Biochemist: This site on a bacterial SGNH/GDSL hydrolase family protein mixes small hydrophobic side chains with charged ones, many of them acidic. How does a binder cover the greasy parts without stranding charges away from water?

The target is: MGDSITDAWGRGVGTFFPGKPYVNRGISGQTTPQMLIRFRPDVINLQPKAVVILAGTNDIAGNTGPETLEEIEGNLESMAQLAQANKIRVVLASVMPVCNCVKDQTTKRPPEEIVALNAWIKNYAEHNGCVYLDYYSAMVDDHGMLKKELTADGLHPNAAGYGVMAPLAQQAIDQALSK

The starting 68-residue minibinder is: SYLDFLSANDRELFRALVRSPKLLDDFMDIYVVMRRDPAEGRKRFRALLQKPRARAFARERGVAKYLP

Structure prediction before any mutation:
Amino acid sequence: MGDSITDAWGRGVGTFFPGKPYVNRGISGQTTPQMLIRFRPDVINLQPKAVVILAGTNDIAGNTGPETLEEIEGNLESMAQLAQANKIRVVLASVMPVCNCVKDQTTKRPPEEIVALNAWIKNYAEHNGCVYLDYYSAMVDDHGMLKKELTADGLHPNAAGYGVMAPLAQQAIDQALSK
Amino acid sequence: SYLDFLSANDRELFRALVRSPKLLDDFMDIYVVMRRDPAEGRKRFRALLQKPRARAFARERGVAKYLP
Repeated sequence: MGDSITDAWGRGVGTFFPGKPYVNRGISGQTTPQMLIRFRPDVINLQPKAVVILAGTNDIAGNTGPETLEEIEGNLESMAQLAQANKIRVVLASVMPVCNCVKDQTTKRPPEEIVALNAWIKNYAEHNGCVYLDYYSAMVDDHGMLKKELTADGLHPNAAGYGVMAPLAQQAIDQALSK
Repeated sequence: SYLDFLSANDRELFRALVRSPKLLDDFMDIYVVMRRDPAEGRKRFRALLQKPRARAFARERGVAKYLP
């Protein structure tokens, strides 16, 4: 479940988990309220054993207008609770860093807001029976920016970026399923 | 905002230093505490500013003038 980062995975960039019974439900540009509206048809009704949620970067960027950190968090909490109420295990992914390596990304996606949201995601996951999937720490450079070798435009992963994400996601899914 | 409990100088330090990956866990812990207990959050942030690593990052980021 996610936005353009999830949507593009295996649909022109990277390889999406060959041989795994996994479904890509990413929609480019979507915010957490838009994801919450479709959570039942796109996740609950599929009856998966687990869901991976990567969301929040477009909320921070203001794609659907101004949104507080508390509103983003409330939407993530609602999706996690809906999944758990339907016996679906929850993996919550950290929002990835951005870089200004190609074009300005940090004006709309300030690093301090990304870290603030990730602090909540980590704390919520650890206290509410979710698995925390930490893309941020694996992809950030020494300056708090997305490693430029992992991205095409400073926001979206390239093939190398998805190559970093795939084993982390697999480990978090296995943990959520209690392997 | 989520930084309203900090002085102007402390906010500038926070914005610069939160970008440091080596301090990430410290900042994530401070964010969690600050929401529930702003005074304790400020105390922990001020303790972080005493660490040599944090002071070195403040110099690198050009914000050492805001250090206590």

Structural biologist: It sets its first two helices against the target's helices and a neighboring loop. Every structure and outcome here is computed, not measured.

Biochemist: Is binding lost with D10E and F57Y in the binder?

Structural biologist: No, it's predicted to be preserved. Neither position, in helices 1 and 4, holds a steady target contact before or after. Binder D25 loses its salt bridge to target K122, apparently at little cost. The starting design remains the parent.

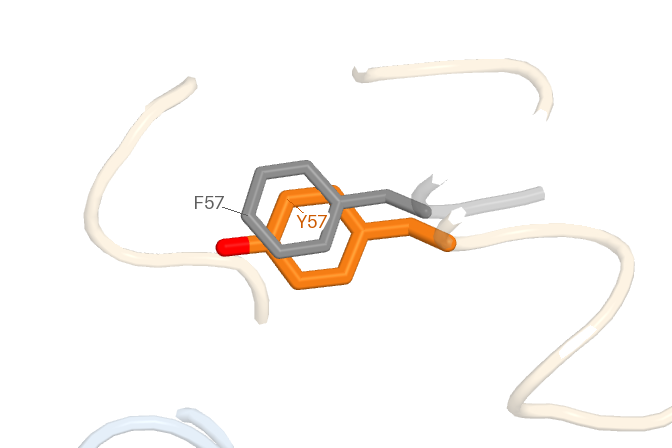
F57Y, with no target residue close enough to draw; close-ups show old side chains gray, new ones orange and target residues blue. The close-ups each come from a single predicted structure, whose polar contacts are dashed; only those that persist from model to model count as bonds in the text.

Biochemist: Could R15F with M28Q cost the binder some of its grip?

Structural biologist: Yes, the predicted grip loosens, and the design has no reliable placement. In the parent, R15 in helix 1 rests against target E112, and M28 in helix 2 against N118, A119 and K122. Losing a positive charge beside an acid could hurt, as could making a packing residue polar.

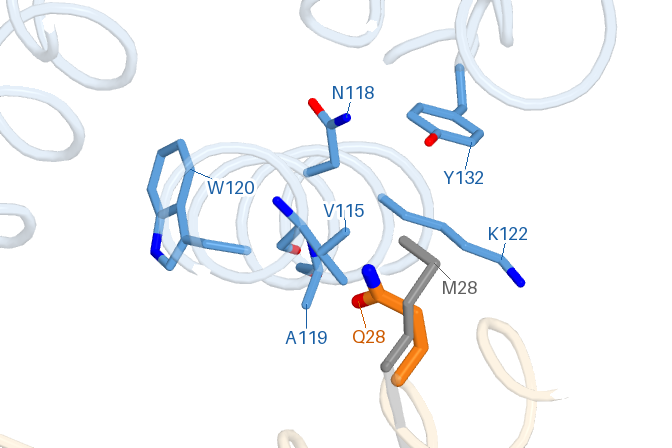
M28Q overlaid on the parent's pose, near target V115, N118, A119, W120, K122 and Y132.

Biochemist: Is K65E something I'd regret ordering, binding-wise?

Structural biologist: Not really; predicted binding is unchanged. This loop position has no lasting target contact with either charge. The parent stays.

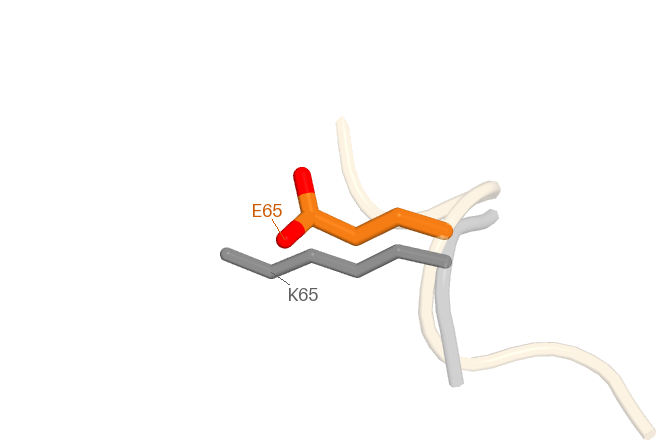
K65E, with no target residue close enough to draw.

Biochemist: Rate R11Q plus M34F for binding.

Structural biologist: Most likely neutral, by the prediction. Neither position, in helices 1 and 2, engages the target before or after, though the D25 salt bridge drops out again. Neither mutation is kept.

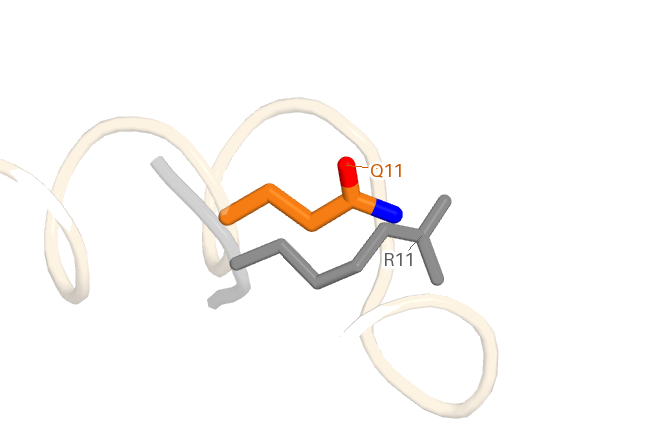
R11Q, with no target residue close enough to draw.

Biochemist: Does Y31F leave binding better or worse than the parent's?

Structural biologist: Neither; modelled binding looks about equal, so tyrosine stays. Phenylalanine keeps this helix 2 position against target V115, A116 and A119 but cannot hydrogen-bond to the E112 backbone. That suggests the hydroxyl is dispensable.

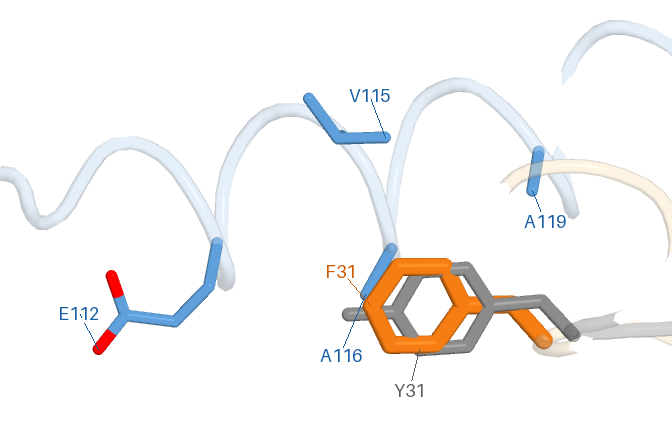
Y31F beside target E112, V115, A116 and A119.

Biochemist: What do R53E and F57Y do to affinity?

Structural biologist: They raise the predicted affinity, giving a new parent. Both sit in helix 4, previously without steady target contacts. E53 still has none, but Y57 hydrogen-bonds to the target's D142 backbone, while binder P21 leaves V140. F57Y brought no gain alongside D10E, so I can't credit it alone.

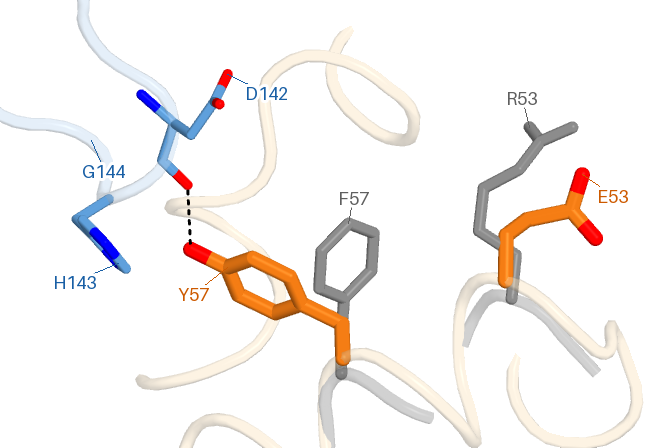
F57Y and R53E, with target D142, H143 and G144.

Biochemist: Is binding lost with V32L?

Structural biologist: No, there's a large predicted gain, and this becomes the parent. Valine in helix 2 touches target N123; the longer leucine also reaches A119, plausibly filling space over that small side chain. The interface shifts too: binder L3 and F14 meet E112, and V18 meets P111. Y31 gives up V115 and its E112 hydrogen bond, and the D25 salt bridge goes.

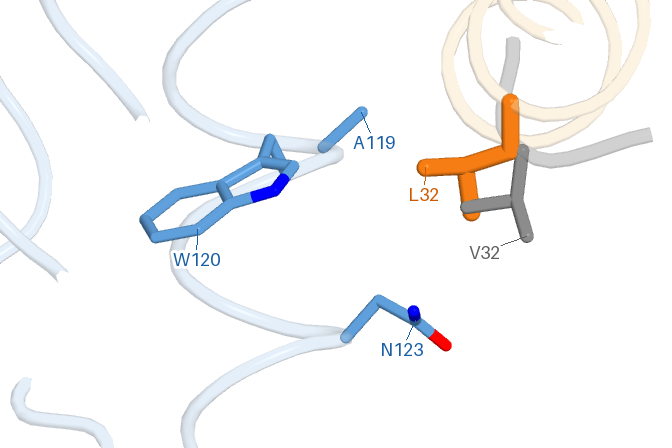
V32L beside target A119, W120 and N123.

Biochemist: Could L3P with L32F cost some grip?

Structural biologist: Yes, the predicted grip loosens greatly, leaving no trustworthy pose. The parent's L3, in the opening loop, lies against target E112, and L32 against A119 and N123. Proline may constrain the loop, or the rigid aromatic ring may be too bulky; this design can't separate them.

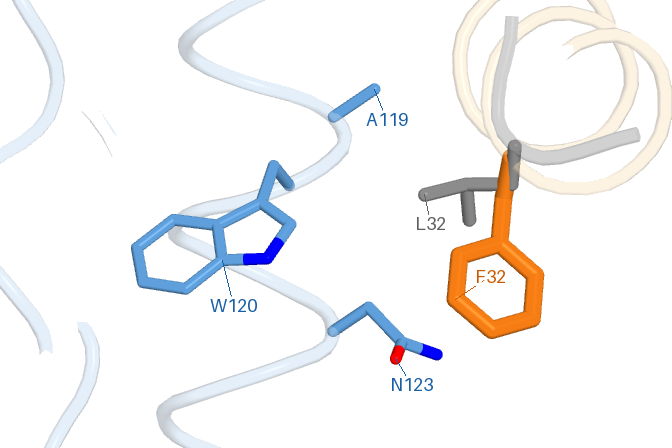
L32F beside target A119, W120 and N123.

Biochemist: Would I regret ordering Y31D with R61S?

Structural biologist: Probably; predicted binding gets much worse, and the placement is uncertain. In this parent, Y31 covers target L69, A116 and A119 and hydrogen-bonds to E73, whereas R61 in helix 4 only grazes H143. I suspect the aspartate, a negative charge on a hydrophobic patch near an acid, but it isn't tested alone.

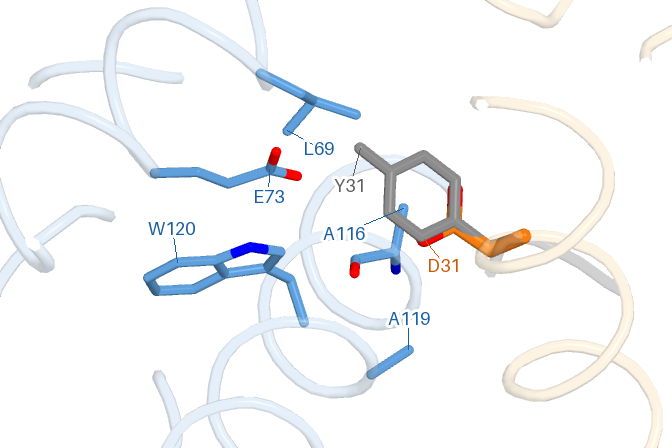
Y31D overlaid on the parent's pose, near target L69, E73, A116, A119 and W120.

Biochemist: How do you rate Y2H plus V18T?

Structural biologist: Most likely very harmful, as modelled. In the opening loop, histidine keeps target L69, E112 and E113, but loses A116 and trades a hydrogen bond to the E112 backbone for one to E113. In helix 1, threonine keeps E112 but loses valine's contacts with P111 and V115. Binder L3, F14 and Y31 shed contacts too, although Y57's intermittent hydrogen bond reappears. Reduced nonpolar packing is a plausible cause.

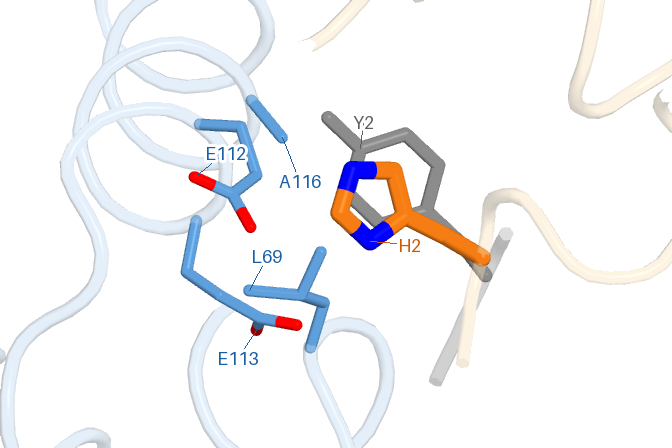
Y2H beside target L69, E112, E113 and A116.

Biochemist: Tell me whether R15I binds better or worse than the parent.

Structural biologist: Far worse in the prediction, with no dependable pose. The parent's R15 both lies against target E112 and forms a salt bridge with it. Isoleucine is shorter and uncharged, so this lone mutation suggests that the acid needs a long, positive partner.

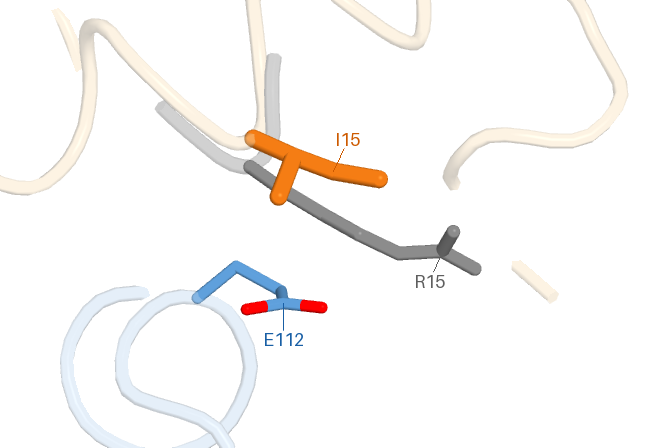
R15I beside target E112.

Biochemist: What do R35H and E60G do to affinity?

Structural biologist: They lower it sharply in the model. R35 in helix 2 contacts target W120 and pairs with E73; histidine, shorter and mostly neutral, touches only E70. Glycine gives up E60's faint contact with H143 and may weaken helix 4. Binder L3 and M28 also lose E112 and K122, respectively, while Y57 regains its hydrogen bond. Either mutation could be responsible.

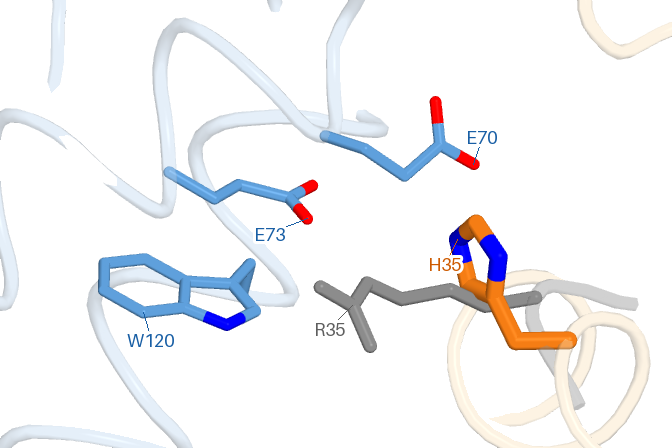
R35H beside target E70, E73 and W120.

Biochemist: Is binding lost with V18D?

Structural biologist: Yes, predicted binding declines steeply, and no convincing pose emerges. Valine nestles among target P111, E112 and V115. Aspartate would put a charge against nonpolar surface and next to another acid. Together with the threonine design, that points to a hydrophobic requirement.

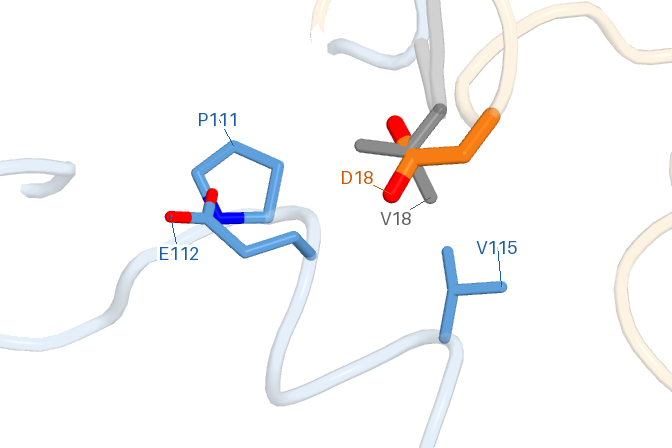
V18D beside target P111, E112 and V115.

Biochemist: Could R15N with R35E cost some grip?

Structural biologist: Yes, the computed grip is far looser, with the placement unresolved. Both arginines form salt bridges in the parent, to target E112 and E73 respectively. Asparagine removes one positive charge and glutamate reverses the other, probably inviting repulsion.

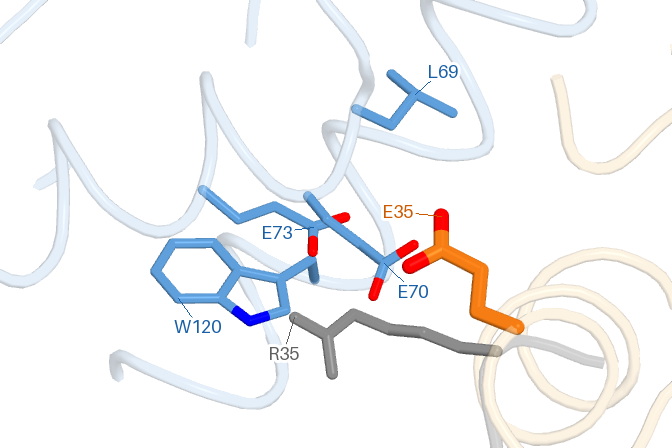
R35E overlaid on the parent's pose, near target L69, E70, E73 and W120.

Biochemist: Is N9D with Y31I an order I'd regret?

Structural biologist: No, predicted binding improves, and both join the parent. Position 9 in helix 1 has no steady target contact either way. Isoleucine keeps target A116 and picks up V115, giving up L69, A119 and the E73 hydrogen bond. Binder R35 now reaches L69 and pairs with E70, and D25 recovers K122, though Y2 leaves E113, and L3 and F14 leave E112. A compact hydrophobe may let the neighboring salt bridges settle, but N9D could also contribute.

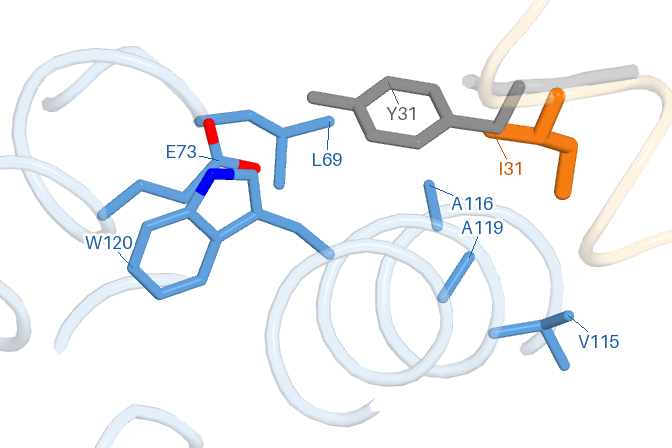
Y31I beside target L69, E73, V115, A116, A119 and W120.

Biochemist: Rate L3M plus R19I.

Structural biologist: Most likely very harmful, according to the prediction. Position 3 only brushes target E112 as either residue. R19 in helix 1 contacts P111, H143, G144 and M145 and hydrogen-bonds to the H143 backbone. Isoleucine retains just P111 and the backbone-to-backbone bond with G144. Binder R35 also loses L69, and Y57 its hydrogen bond. Arginine's lost reach is the likelier cause, though it isn't isolated.

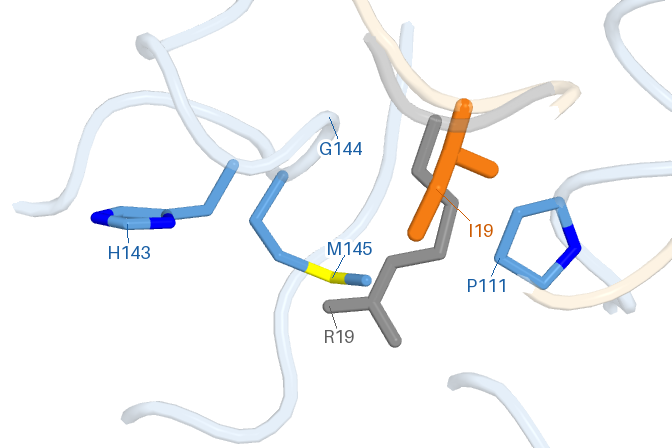
R19I beside target P111, H143, G144 and M145.

Biochemist: Which design is best overall?

Structural biologist: The one carrying N9D, Y31I, V32L, R53E and F57Y. Its predicted binding is far better than the starting design's, and its interface is modelled with confidence.

Its sequence is: SYLDFLSADDRELFRALVRSPKLLDDFMDIILVMRRDPAEGRKRFRALLQKPEARAYARERGVAKYLP

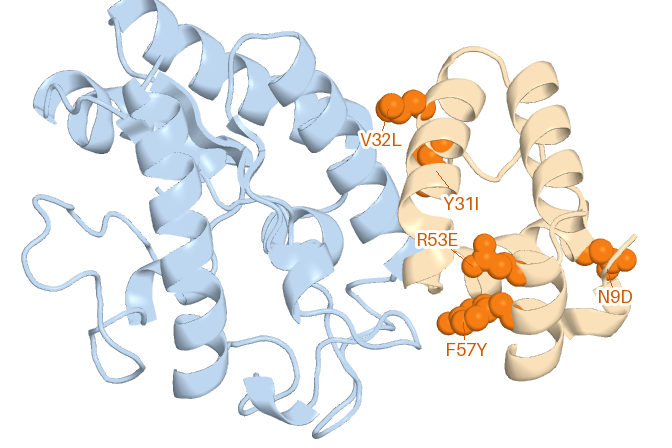
The final complex, with the target pale blue, the binder pale orange and side chains that differ from the start as orange spheres.

Biochemist: So what does this target want from a binder?

Structural biologist: The predictions favor a hydrophobic center with charged partners around it. Binder V18, L24, M28, I31 and L32 cover the target's helical face around V115, A116 and A119, with Y2 reaching L69. The clearest single gain is leucine at 32, while 31 seems to need nonpolar packing rather than a hydroxyl.

Around that center, they favor arginines at 15 and 35 for target E112 and the E70/E73 pair, and at 19 for the loop around H143. The D25 salt bridge to K122 and Y57 hydrogen bond to D142 come and go, so they look secondary.

Above all, the predictions argue against an acid at 18 or isoleucine at 15. Less directly, from paired mutations, they discourage polar replacements at 2, 18, 28 and 31, an aromatic ring at 32, and shortening or reversing the arginines that meet the target.